# Redesigning a minibinder against a Streptomyces antitoxin

The binder covers an exposed β-strand, a neighbouring helical face and a glycine-rich loop on its target, a Streptomyces type II toxin-antitoxin system antitoxin of the prevent-host-death family. All structures and binding effects described here are computed rather than measured.

Target sequence: MESEYGIEAARAKLGEIADHTRDTGQVVRLTRHGRTVAVVGPANAVKPGGGVEATLYFPHTERLCVLPALPRTGEQLVWVLDNDDADEGTWDVTEVQWHLSEATGATVGVSLEPADERTKELMDRQEAERIAAARDRANAEE

Starting binder, 63 residues: SRYYKDRTPLFKIKGIRVSVADDVDLNGNKIKHIILEDENGDEVVIRSSEEDAEEFLDIVKSQ

In the starting model, the binder's fourth strand pairs with the target strand at Val39 and Gly41, while its helix lies against target Ile7, Arg11 and Arg32. Each step changes the parent sequence, the best design so far, and is compared with it.

## Step 1: E55H/F56Y

In the binder's helix, Glu55 touches target Ile7 and forms a salt bridge with Arg32, while Phe56 rests on target Ile7, Leu30, Val37 and Ala38. The variant is predicted to bind more weakly and is dropped. The pose shifts, His55 lacks the salt bridge, and Tyr56 loses target Val37. Either the missing charge or a hydroxyl near a nonpolar patch could be responsible.

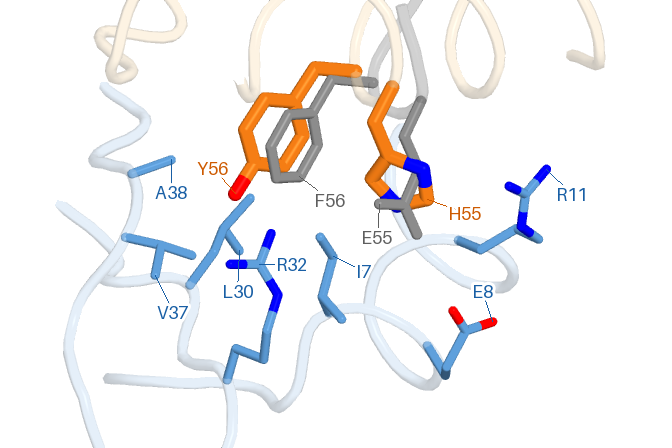
E55H/F56Y near target Ile7, Leu30, Arg32 and Val37, with old side chains gray, new ones orange and target residues blue. Dashes in these pictures mark polar contacts in a single prediction; the text goes by what most predictions agree on, which may be fewer bonds.

## Step 2: I46V

Binder Ile46, on the fourth strand, leans on target Val40. Valine here is expected to enhance affinity, and the variant becomes the parent sequence. Val46 keeps that contact while the pose shifts: binder Tyr3 and Tyr4 reach target Ala43, and binder Phe11 leaves target Ala18, Asp19 and Arg22. The gain may come from this repositioning more than from valine's own contact.

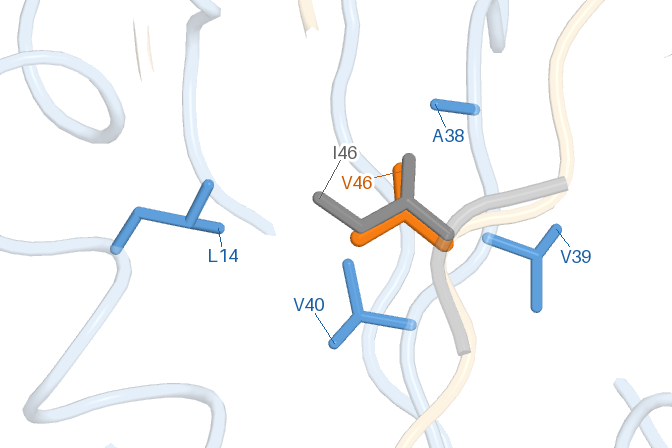
I46V beside target Leu14 and Val40.

## Step 3: D42K/I59P/Q63N

Binder Asp42 lies against target Arg22, Ile59 in the helix touches target Arg11 and Leu14, and terminal Gln63 hydrogen-bonds to the target backbone at Arg11 and Gly15. This combination is expected to be a much weaker binder. The model cannot place it reliably. Proline may break the helix and lysine may repel the arginine, but the effects cannot be separated.

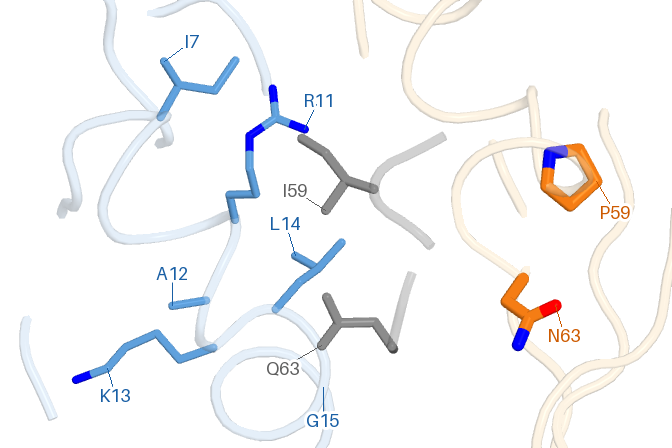
I59P and Q63N overlaid on the parent pose near target Arg11, Leu14 and Gly15.

## Step 4: Y3F/E43D/R47D

Tyr3, in the binder's opening loop, touches target Ala43 and Asn44. Binder Glu43 and Arg47 make backbone hydrogen bonds with target Ala43 and Val39 respectively, and Arg47 also touches target Val46. The changes are predicted to be severely damaging, and no dependable complex emerges. Aspartate is a poor strand former, so introducing it twice may loosen the pairing edge.

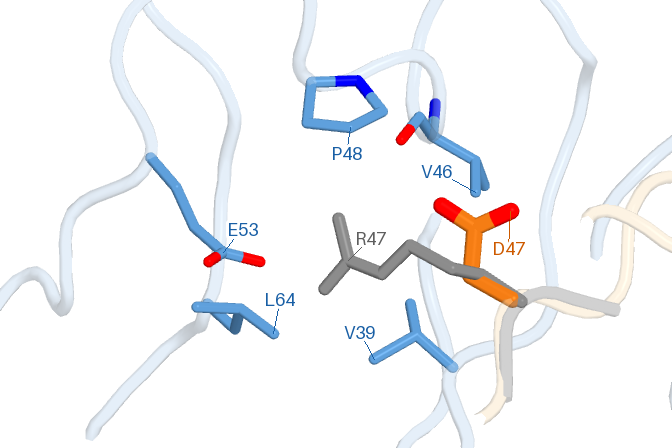
R47D overlaid on the parent pose near target Val39, Val46 and Glu53.

## Step 5: D38R/Q63W

Asp38, on the binder's third strand, forms a salt bridge with target Arg22, and binder Gln63 bonds to the target's helical backbone. The pair is expected to reduce affinity sharply, leaving the binding geometry uncertain. Arginine would plausibly turn attraction into repulsion, while bulky tryptophan may not reproduce glutamine's hydrogen bonds.

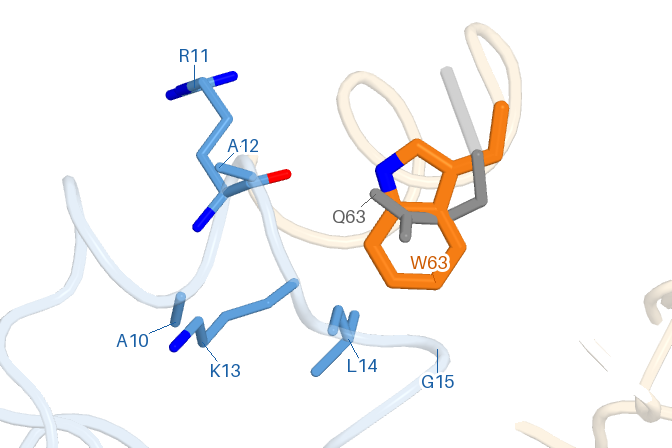
Q63W overlaid on the parent pose near target Arg11, Leu14 and Gly15.

## Step 6: V44I/V46R

On the binder's pairing strand, Val44 nestles against target Ala18, Arg22 and Gly41, and Val46 against target Val40. Binding is predicted to be far weaker, with no trustworthy placement. A long, charged arginine probably suits the nonpolar surface poorly, though isoleucine's extra bulk may also contribute.

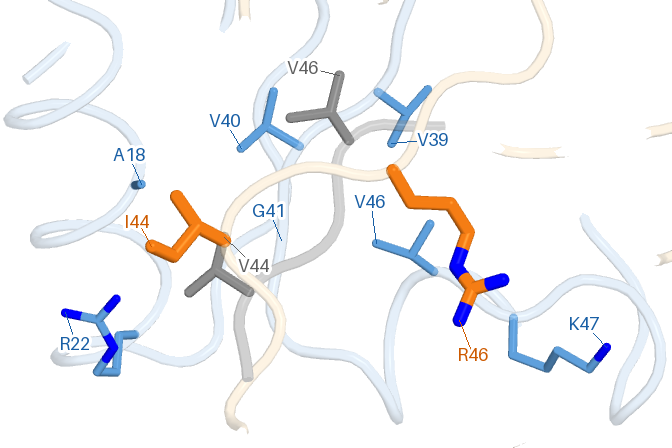
V44I/V46R overlaid on the parent pose near target Ala18, Arg22 and Val40.

## Step 7: H33L/R47L

His33, on the binder's third strand, only grazes target Val46, Lys47 and Pro48. Binder Arg47 pairs with target Val39 and touches target Val46. Both leucines together are predicted to be tolerated, without a clear gain, so the parent sequence stays. Leu33 makes no lasting contact, Leu47 preserves arginine's interactions, and binder Tyr3 slips off target Ala43 and Asn44. A positive charge at binder position 47 appears dispensable.

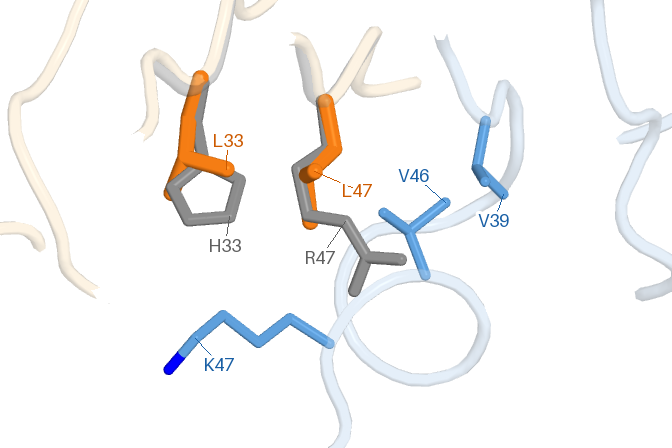
H33L/R47L near target Val39, Val46 and Lys47, with the old binder overlaid on the new pose.

## Step 8: I59E

Ile59 extends from the binder's helix to target Arg11 and Leu14. Glutamate here is predicted to be highly damaging, and the model finds no convincing arrangement. Despite the nearby arginine, this site seems to need a hydrophobic group to cover the leucine and the arginine's aliphatic stem.

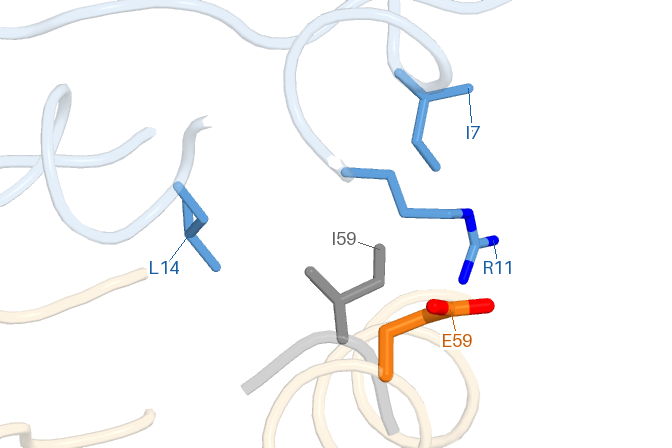
I59E overlaid on the parent pose near target Ile7, Arg11 and Leu14.

## Step 9: Y3K/R47P

Binder Tyr3 contacts target Ala43 and Asn44, while binder Arg47 shares backbone hydrogen bonding with target Val39. The variant is expected to be a far weaker binder, and its position is unresolved. Proline has no amide hydrogen and probably disrupts strand pairing, although losing the tyrosine ring could matter too.

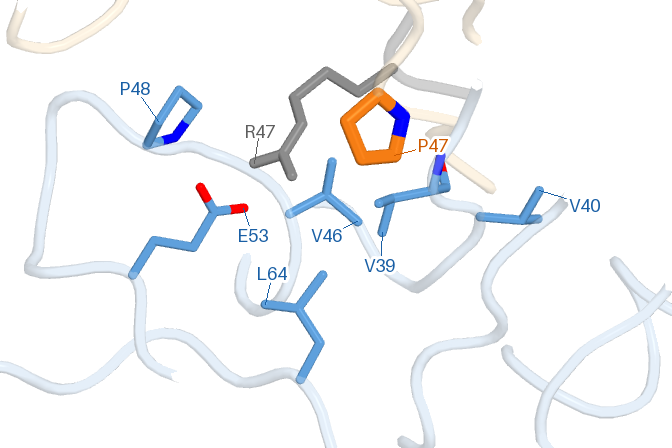
R47P overlaid on the parent pose near target Val39, Val40 and Val46.

## Step 10: R47F/E55V/F56V

Binder Arg47 sits on the paired strand, Glu55 now bridges to target Arg11 and Arg32, and Phe56 covers target Ile7, Leu30 and Ala38. These changes are expected to reduce affinity greatly, and no reliable interface is modelled. The valines remove a charge and a broad ring, and may destabilize the helix. Phe47's share is unknown.

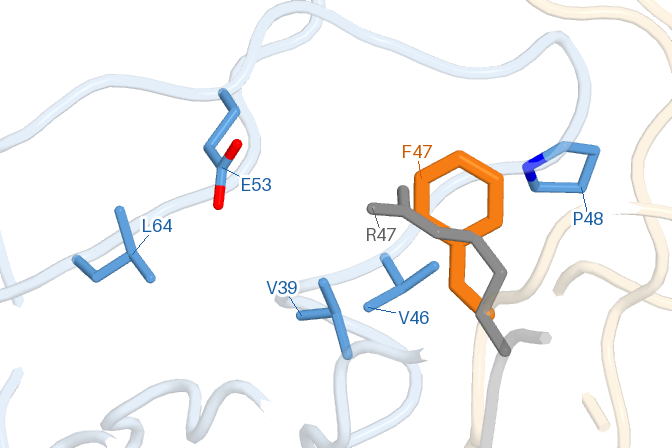
R47F near target Val39, Val46 and Pro48.

## Step 11: Y3K/V45E/D52E

Binder Tyr3 touches target Ala43 and Asn44, and Asp52 in the helix forms a salt bridge with target Arg32. Binder Val45 pairs with target Gly41 and contacts target Ala43 and Val46. The variant is predicted to bind much more weakly, without a well-defined pose. A carboxylate among valine's nonpolar neighbours is one likely cost, though no change is isolated.

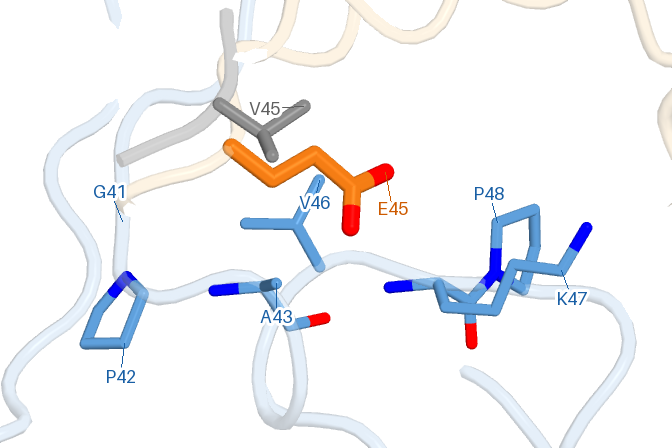
V45E overlaid on the parent pose near target Gly41, Ala43 and Val46.

## Step 12: V45F/E55N

Binder Val45 fits against target Ala43 and Val46, and binder Glu55 engages target Arg11 and Arg32. A large loss of affinity is expected, and the complex cannot be modelled with confidence. Phenylalanine may be too big for the space, and neutral asparagine cannot form the salt bridges.

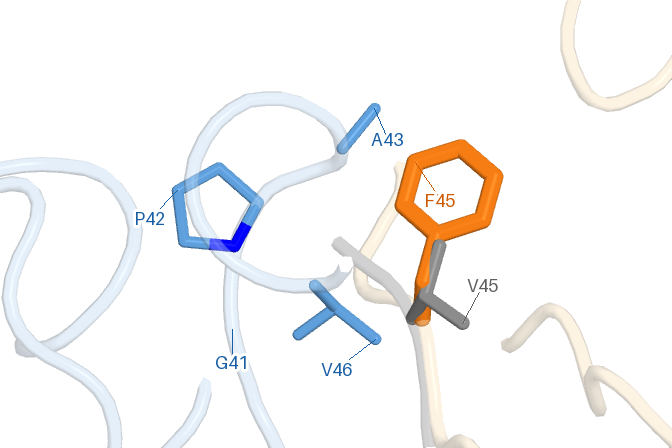
V45F near target Gly41, Ala43 and Val46.

## Step 13: V44Q

Binder Val44 contacts target Ala18, Arg22 and Gly41. Glutamine is predicted to be very damaging. Gln44 still touches target Ala18 and Arg22, reaches Pro42 and hydrogen-bonds to Thr21, while binder Gln63 loses its bond to target Gly15. These contacts hardly explain so large a drop. Perhaps the new bond cannot compensate for losing a compact, strand-favoring side chain.

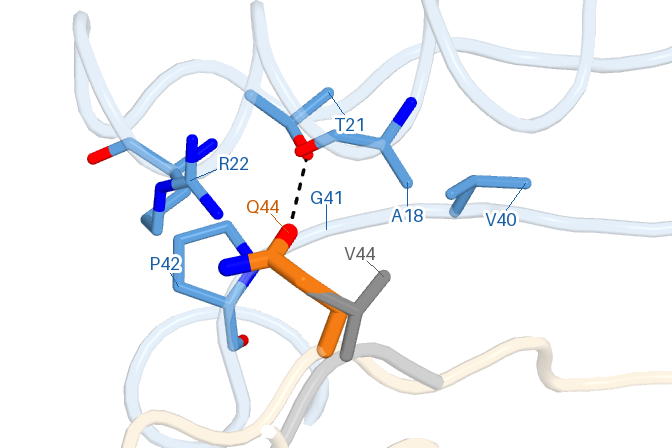
V44Q among target Ala18, Thr21, Arg22 and Pro42.

## Step 14: I16T/V46I

Ile16, on the binder's second strand, has no persistent target contact, and binder Val46 touches target Val40. This variant is expected to be a stronger binder and becomes the parent sequence. Thr16 stays off the target, while the restored Ile46 reaches target Leu14 as well as Val40. Since valine was favored in step 2, isoleucine is not simply superior, and Thr16 may help indirectly.

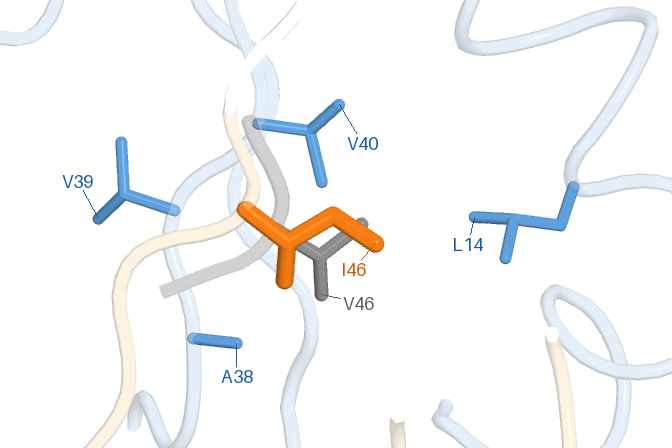
V46I beside target Leu14 and Val40.

## Step 15: Y4H/K5P/R47E

Binder Tyr4 touches target Ala43 and Pro48 and bonds to the target's Val46 backbone, whereas binder Lys5 makes no regular contact. Binder Arg47 pairs with target Val39 and touches target Val46 and Gly50. The combination is predicted to be advantageous and is carried forward.

His4 keeps only target Pro48, Pro5 stays off the target, and binder Tyr3 takes over the backbone bond. Glu47 retains target Val39 and Val46, while binder Ile46 loses target Leu14. The contacts do not explain the gain, though proline might steady the loop.

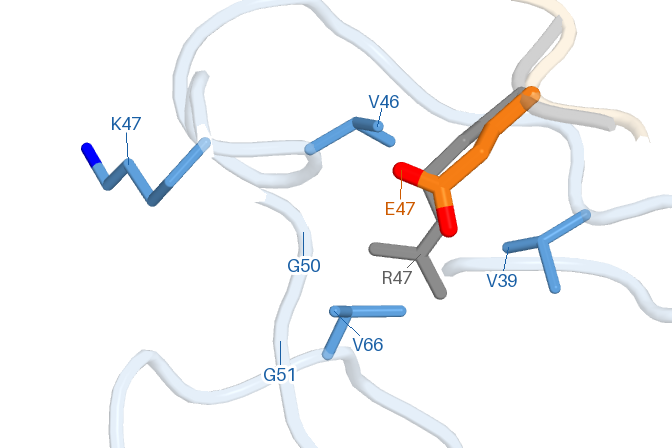
R47E near target Val39, Val46 and Lys47.

## Step 16: D6K/H33F/S48T

Binder Asp6 has no stable target contact. Binder His33 brushes target Val46, Lys47 and Pro48, and binder Ser48, on the pairing strand, skims target Val37 and Ala38. The variant is predicted to bind far more weakly and is dropped.

Lys6 stays off the target, Phe33 presses onto histidine's neighbours, and Thr48 touches target Ala38 and bonds to the Val37 backbone. However, binder Tyr3 loses target Ala43 and Val46, and binder Leu26 loses target Gly51. The local gains may disturb contacts elsewhere.

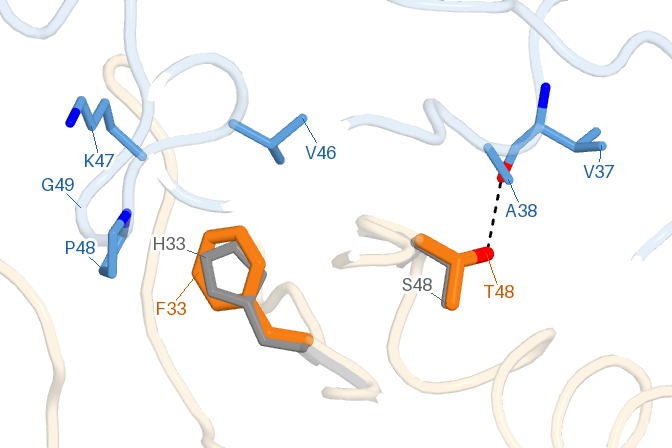
H33F/S48T near target Val37, Ala38, Val46 and Pro48.

## The resulting design

The best design comes from step 15 and carries Y4H/K5P/I16T/R47E, with position 46 back at isoleucine. It is predicted to bind much more tightly than the starting binder, through a confidently modelled interface.

Final sequence: SRYHPDRTPLFKIKGTRVSVADDVDLNGNKIKHIILEDENGDEVVIESSEEDAEEFLDIVKSQ

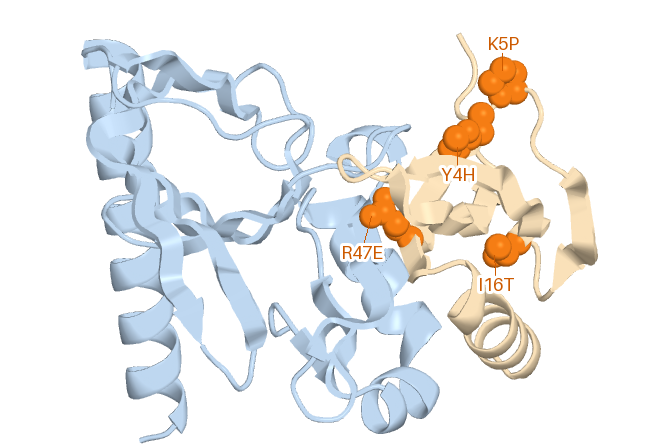
The final complex, with the target pale blue, the binder pale orange and side chains that differ from the start as orange spheres.

## What this target wants

The predictions favor an intact binder strand whose positions 43, 45 and 47 pair with target Ala43, Gly41 and Val39. Compact hydrophobic side chains suit it: valine at 44 and 45, and valine or isoleucine at 46. Position 47 accepts arginine, leucine or glutamate in the combinations tried.

On the binder's helix, they favor Phe56 and Ile59 over the target's nonpolar Ile7, Leu14 and Leu30. Acidic binder residues meet the target's arginines, with Asp38 facing Arg22 and Glu55 facing Arg11 and Arg32. Binder Tyr3, Asp23 and Gln63 add hydrogen bonds to the target backbone at the edges.

The clearest things to avoid are glutamate at binder position 59 and glutamine at 44. Evidence from combined changes also argues against proline in the pairing strand or helix, bulk or charge at 45, arginine at 46, loss of the acid at 55, and positive charges facing target Arg22.